# Design review: an antibody Fv against a bAvd-like protein

The target is a bAvd-like domain-containing protein from Cyanophyceae. All structures and binding changes here are computed predictions, not experimental observations.

Target sequence: MPIIERLPKIHKFSLGDRIINQLYDLLEGLIKAKYAKNKLPQLESLNTELDILRYQTRMLLDFNKISVERYEYAIKLLDEIGIELGGWIKKQREREK

Starting Fv: VH: QVQLQESGPGLVKPSETLSLTCTVSGFSISGDSLHWVRQAPGKGLEWLGVIFPEGYIHYNTPFTSRLTISVDTSKNQFSLKLSSVTAADTAVYYCARHDGSGLDHWGQGTLVTVSS VL: EIVLTQSPDFQSVTPKEKVTITCRASQSVGKFLHWYQQKPDQSPKLLIKHASELESGIPSRFSGSGSGTDFTLTINSLEAEDAATYYCQQTSLLPITFGQGTKLEIK

A model of the two together, with the target as the first chain:
Amino acid sequence: MPIIERLPKIHKFSLGDRIINQLYDLLEGLIKAKYAKNKLPQLESLNTELDILRYQTRMLLDFNKISVERYEYAIKLLDEIGIELGGWIKKQREREK
Amino acid sequence: QVQLQESGPGLVKPSETLSLTCTVSGFSISGDSLHWVRQAPGKGLEWLGVIFPEGYIHYNTPFTSRLTISVDTSKNQFSLKLSSVTAADTAVYYCARHDGSGLDHWGQGTLVTVSS
Amino acid sequence: EIVLTQSPDFQSVTPKEKVTITCRASQSVGKFLHWYQQKPDQSPKLLIKHASELESGIPSRFSGSGSGTDFTLTINSLEAEDAATYYCQQTSLLPITFGQGTKLEIK
């Protein structure tokens, strides 16, 4: 995604705040999905938001804004969340089909 | 417990592709960063590249056009291909695990000689 | 790219003496600096992580210090088995880099 790699040169001072906001949106979305009548669309949207967050975190590494070790820690946590979210989506698809 | 072992041909002809496999055990290959490092005879350590837990791969700059790193999670294997080799690529090749604070486990290394 | 410069390149030392090896980074690496020992025909072995944290199983005669750009590996009371090449490594930025190595020999 070459365009995404070029965009931070224009808005590089805001990228950290965006990741924090994305984490809050993820938490809010998980709470909403817990209480939603139709959970599957919400869960699939959260999975996309998680992928966006992985990509944003990688941009921090590529632009030398976080250390290699901090990147590894963060991406491990995001992958753990992804495993749990993926399992929830699979279980929900079985219920709704 | 944690073990890494390199395997592959010890002799490769110039201009051909060097291909190595690292087989890991005692940990999930998708859970830690895995690195390739080489050492030419009598020389220092040279970092080649990494694959991170989520699958992001980064190559050291001199190798970006020739180096391919891949993983097969079903076999717990981590592979390296280096194309268009020359005598300068003769080295002991190591795979190693990074567990948040350094390369704490290394394979035994395998010597690859590039010669006619 | 962060260049790590070790000093000295080579040192011949007498057993039981104190040995100091330095590593200087071309820009700050914070505490993301590690030390390795490599004996002939062996894989490198992690000694010190994060500048000063001793890896499990490593003798206490080894210690590390520093942060930012200047780092030191110290061997108190050198033993014959410590004859090896020592490398520093940084994990602050990609590409990951090593120092050129310091070879210690026993007199």

Binder residues are marked HC (heavy chain) or LC (light chain) and numbered sequentially along each chain. Unmarked residues are the target's.

The starting design sits on a mostly helical surface. HC Phe52 and LC Leu94 cover Leu61 and Val68, while HC Tyr56 lies against Arg58, Leu61 and Asp62. Glu69 takes hydrogen bonds from the light chain, and Glu72 from the heavy chain. HC Glu54 forms a salt bridge with Arg58, as do HC Asp32 and HC Asp99 with Lys76.

Each trial modifies the template, meaning the best design so far, and is judged against it.

## The surface around Glu69, Glu72 and Lys76

With glutamate in place of HC Asp32, the first trial is predicted to bind much like the template. Both side chains form a salt bridge with Lys76, which suggests that the flexible lysine accommodates either length of acid.

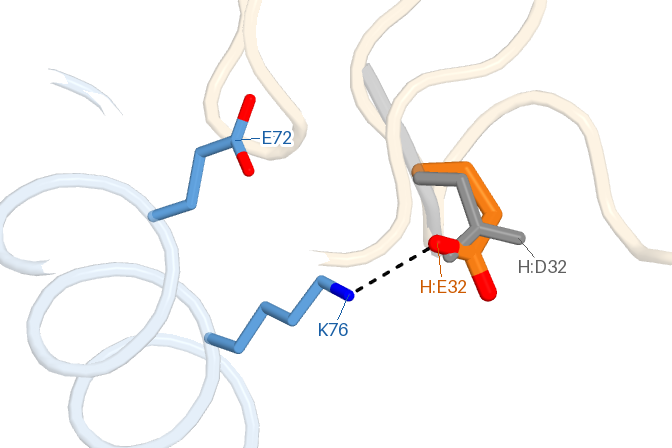
Glutamate (orange) in place of HC Asp32 (gray), with the target's Glu72 and Lys76 in blue. These views use one predicted model apiece and draw its polar contacts as dashes; the text follows the consensus of the predictions, so the two can differ.

Alanine in place of HC Ser101, compared with the template, produces roughly equivalent predicted binding. Either residue only grazes Glu69, so the hydroxyl seems to contribute little.

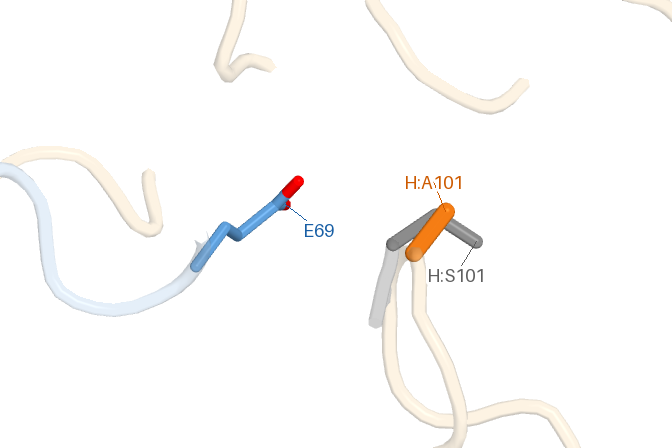
Alanine in place of HC Ser101, with the target's Glu69.

Asparagine in place of HC Gly100 makes little difference to modelled binding. The hydrogen bond to Glu72 comes from the backbone and survives the added side chain.

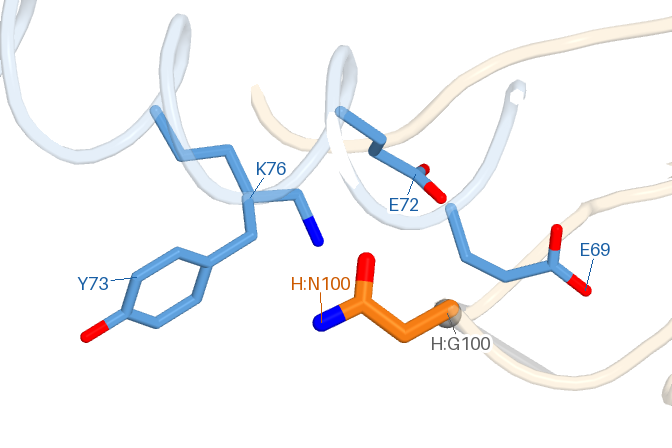
Asparagine in place of HC Gly100, with the target's Glu69, Glu72, Tyr73 and Lys76.

The next trial puts tyrosine in place of HC Pro53, serine in place of LC Thr91 and leucine in place of LC Ser92. The thing to know is that this weakens the predicted interaction. The original residues respectively rest on Ile75 and Lys76, hydrogen-bond to Glu69, and bond backbone to backbone with Val68. The variant cannot be placed reliably on the target, so its contacts offer no explanation.

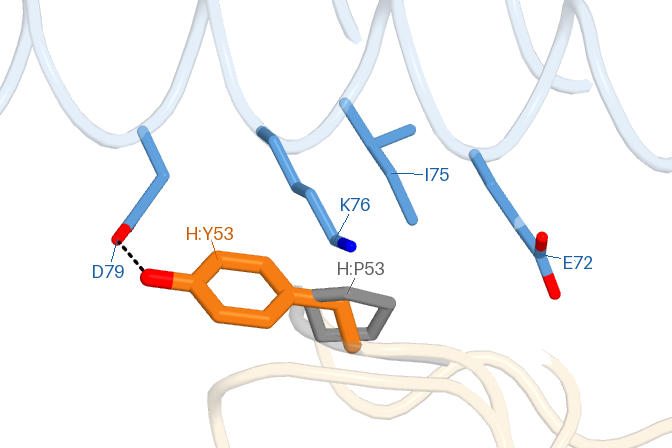
Tyrosine in place of HC Pro53, with the target's Glu72, Ile75, Lys76 and Asp79.

With histidine in place of HC Pro53, tyrosine in place of HC Asp99 and histidine in place of LC Phe32, the Fv is expected to bind about as well as the template. HC His53 hydrogen-bonds to Asp79, and LC His32 to Ser67 and Glu69. However, HC Tyr99 gives up the salt bridge to Lys76 and HC Glu54 the one to Arg58, while HC Gly100 and LC His50 lose their hydrogen bonds. Gains and losses plausibly cancel.

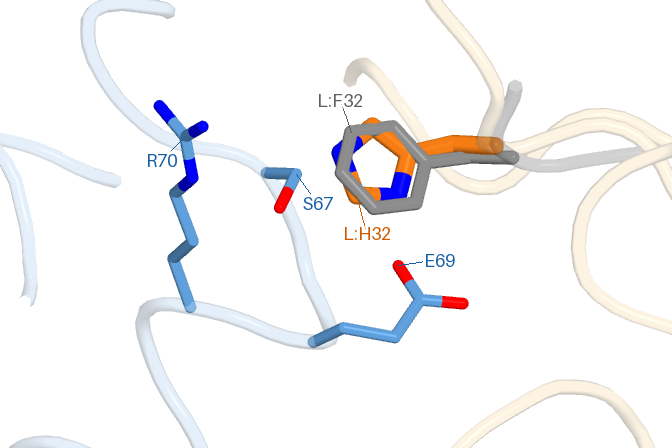
Histidine in place of LC Phe32, with the target's Ser67, Glu69 and Arg70.

Lysine in place of HC Gly100 produces computed binding comparable to the template's. The backbone bond to Glu72 disappears, and the lysine merely brushes Glu69 and Glu72. A positive charge near acids does not guarantee a salt bridge.

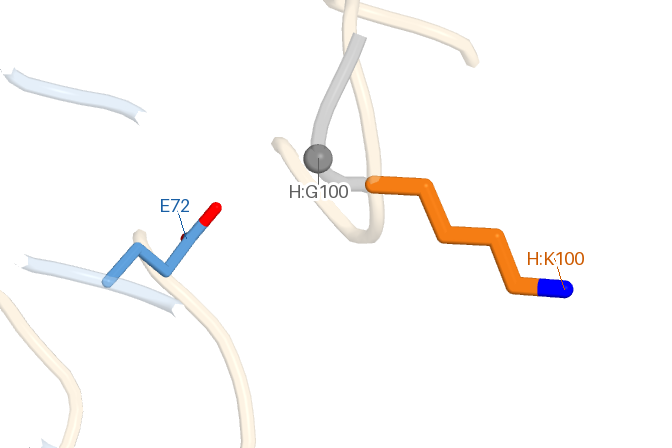
Lysine in place of HC Gly100, with the target's Glu72.

## The flanks at Ile75 and Asn64

Isoleucine in place of HC Glu54 leaves predicted binding about the same. The glutamate pairs with Arg58, hydrogen-bonds to Tyr71 and lies against Tyr71 and Ile75. Isoleucine instead packs against the target's Arg54, Ile75 and Asp79, which may compensate for the lost polar bonds. The starting design remains the template.

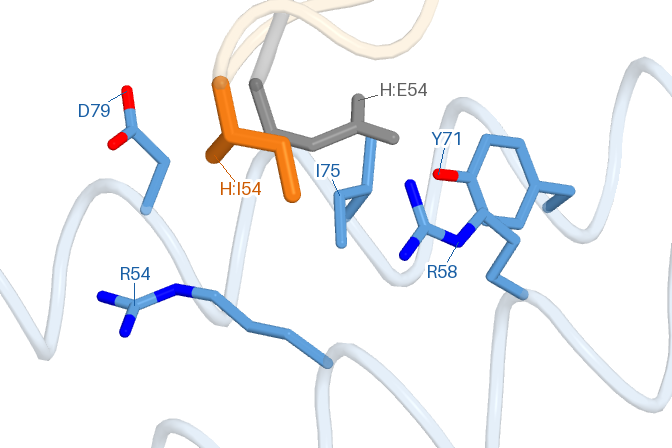
Isoleucine in place of HC Glu54, with the target's Arg54, Arg58, Tyr71, Ile75 and Asp79.

The main point about glutamine in place of LC Leu93 is that it strengthens the modelled interaction. Both residues lie against Asn64, where an amide may suit the polar neighbour better than a hydrocarbon does. Elsewhere, HC Phe52 gains contact with Glu72 and LC His50 loses its bond to Glu69, so the contacts give no clear cause. LC Gln93 joins the template.

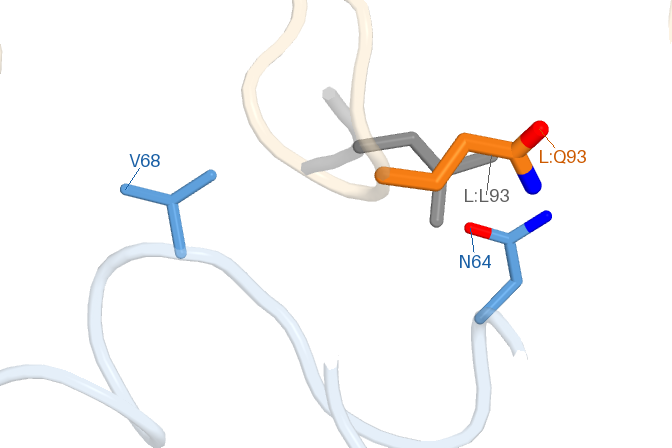
Glutamine in place of LC Leu93, with the target's Asn64 and Val68.

## The loops surrounding Glu69

With alanine in place of HC Gly100, the Fv is predicted to bind much like the new template. The backbone bond to Glu72 gives way to glancing contact with Glu69 and Glu72. As the lysine trial also suggests, that bond appears dispensable.

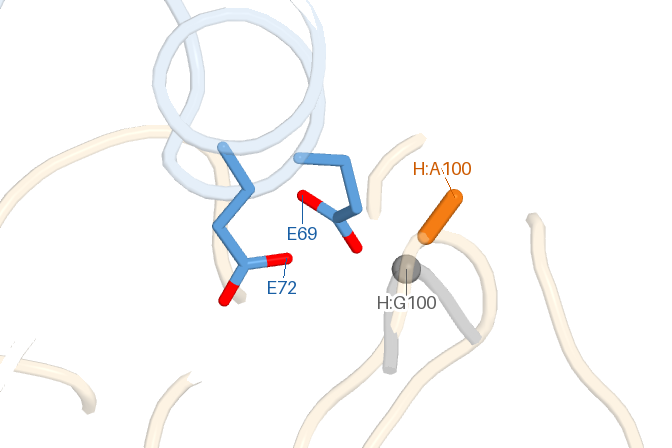
Alanine in place of HC Gly100, with the target's Glu69 and Glu72.

Alanine in place of HC Ser101, compared with this template, again produces similar computed binding. Serine has no consistent target contact here, and alanine scarcely reaches Glu69.

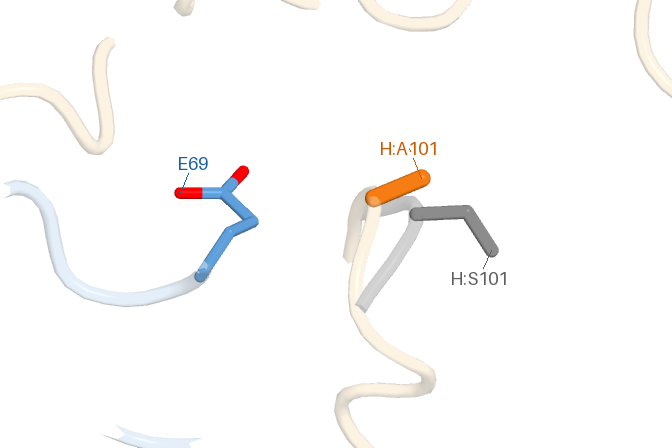
Alanine in place of HC Ser101, with the target's Glu69.

Combining histidine in place of LC Phe32, lysine in place of LC His34 and alanine in place of LC Thr91 makes predicted binding far weaker. Locally the exchange looks reasonable. Glu69 loses its bonds from the old histidine and threonine but gains a salt bridge from LC Lys34, a hydrogen bond from LC His32 and a backbone bond from LC Ala91. Across the interface, though, HC Phe52 loses its packing against Val68, HC Pro53 against Lys76 and HC Glu54 against Tyr71. Together, the light-chain replacements may unseat the heavy chain.

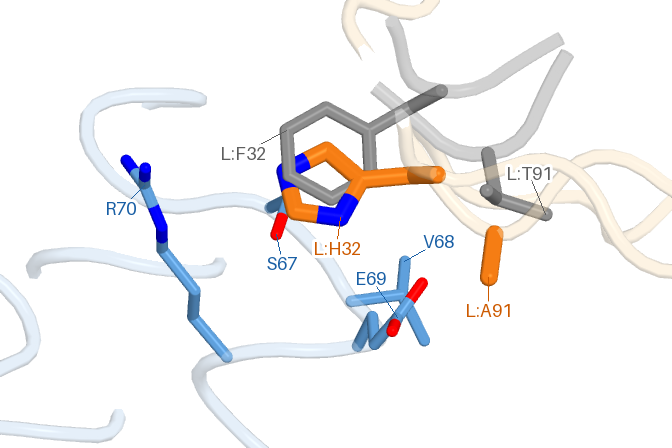
Histidine in place of LC Phe32 and alanine in place of LC Thr91, with the target's Ser67, Val68, Glu69 and Arg70.

## CDR-H2 and the helix bearing Asp62

Another trial puts lysine in place of HC Ser33, isoleucine in place of HC Glu54 and glutamine in place of HC Tyr56. The thing to know is that this greatly weakens the predicted interaction. The original residues bond to Glu72, Arg58, Tyr71 and Asp62, but no dependable bound arrangement emerges for the variant. Since the isoleucine alone is tolerated on the earlier template, suspicion falls on the other replacements or on the combination.

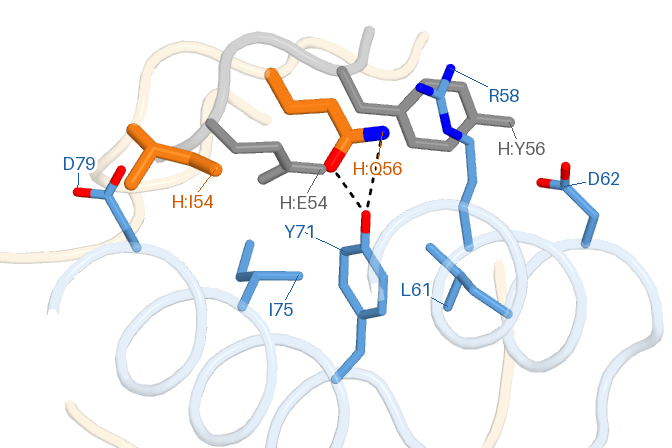
Glutamine in place of HC Tyr56 and isoleucine in place of HC Glu54, with the target's Arg58, Leu61, Asp62, Tyr71, Ile75 and Asp79.

With isoleucine in place of HC Ser33, arginine in place of HC Tyr56 and glycine in place of HC Asp99, the Fv is expected to bind far more loosely. HC Ile33 touches Glu72 without the serine's hydrogen bond, and HC His98 loses its bond to that acid too. HC Arg56 pairs with Asp62 but forfeits the ring's packing and brings positive charge close to the target's Arg58. HC Asp99 only skims Glu72 in this template, and glycine makes no lasting contact. Lost bonding and repulsion are plausible causes, though neither is isolated.

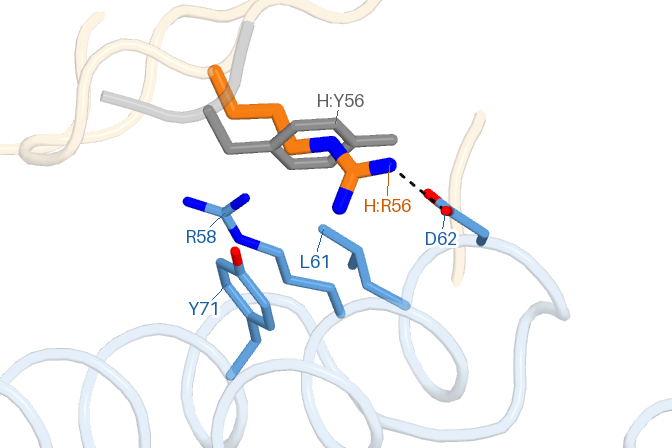
Arginine in place of HC Tyr56, with the target's Arg58, Leu61, Asp62 and Tyr71.

Glutamine in place of HC Tyr56, alone, produces looser modelled binding than the template. Glutamine touches and hydrogen-bonds to Arg58 but loses the tyrosine's contacts with Leu61 and Asp62. HC His58 now meets Leu61, apparently without making up for the broad ring and its hydroxyl.

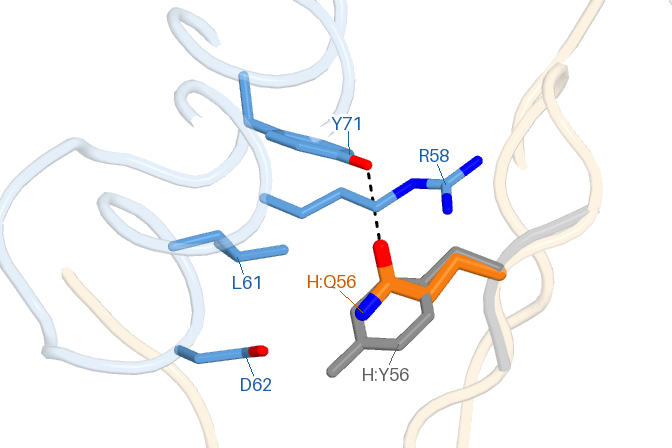
Glutamine in place of HC Tyr56, with the target's Arg58, Leu61, Asp62 and Tyr71.

Combining serine in place of HC Pro53, arginine in place of HC His58 and asparagine in place of LC Ser92 makes predicted binding stronger. HC Arg58 forms a salt bridge with Asp62, which the shorter histidine hardly reaches. HC Ser53 gives up the proline's packing against Lys76, and HC Asp32 loses its salt bridge there. LC Asn92, like the serine in this template, makes only faint contact around Ile66 and Ser67. The new salt bridge is a plausible contributor, but no trial separates these replacements. All three are carried forward.

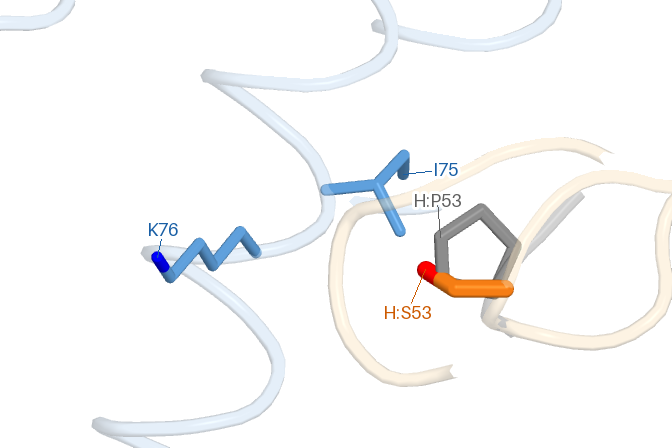
Serine in place of HC Pro53, with the target's Ile75 and Lys76.

## The whole interface

The best design overall: VH: QVQLQESGPGLVKPSETLSLTCTVSGFSISGDSLHWVRQAPGKGLEWLGVIFSEGYIRYNTPFTSRLTISVDTSKNQFSLKLSSVTAADTAVYYCARHDGSGLDHWGQGTLVTVSS VL: EIVLTQSPDFQSVTPKEKVTITCRASQSVGKFLHWYQQKPDQSPKLLIKHASELESGIPSRFSGSGSGTDFTLTINSLEAEDAATYYCQQTNQLPITFGQGTKLEIK

It carries HC Ser53, HC Arg58, LC Asn92 and LC Gln93. It is predicted to bind far better than the starting design, with moderate confidence in the modelled interface.

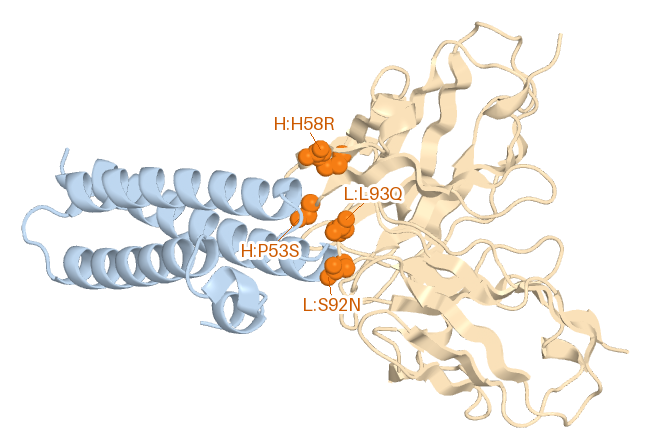
The final complex, with the target pale blue, the binder pale orange and the side chains that differ from the start as orange spheres.

The predictions favor a binder that covers Leu61 and Val68 with hydrophobic side chains, here HC Phe52, LC Leu94 and LC Ile96, though no trial varies these. The clearest single preference is for tyrosine over glutamine at HC 56, where it supplies both packing and a bond to Asp62.

The favored designs also keep compact hydrogen-bond donors at the central acids: HC Ser33 and HC His98 for Glu72, and LC His34 and LC Thr91 for Glu69. Polar glutamine is preferred at LC 93 beside Asn64. Arginine at HC 58, reaching Asp62, is supported as part of a combination. HC 100 and HC 101 tolerate the replacements tried without gain, HC 54 accepts glutamate or isoleucine, and salt bridges to Lys76 appear optional.

The predictions discourage removing the ring at HC 56. On evidence from combined replacements only, they also argue against positive charge there, bulky residues at HC 33, and rebuilding several light-chain contacts around Glu69 at once.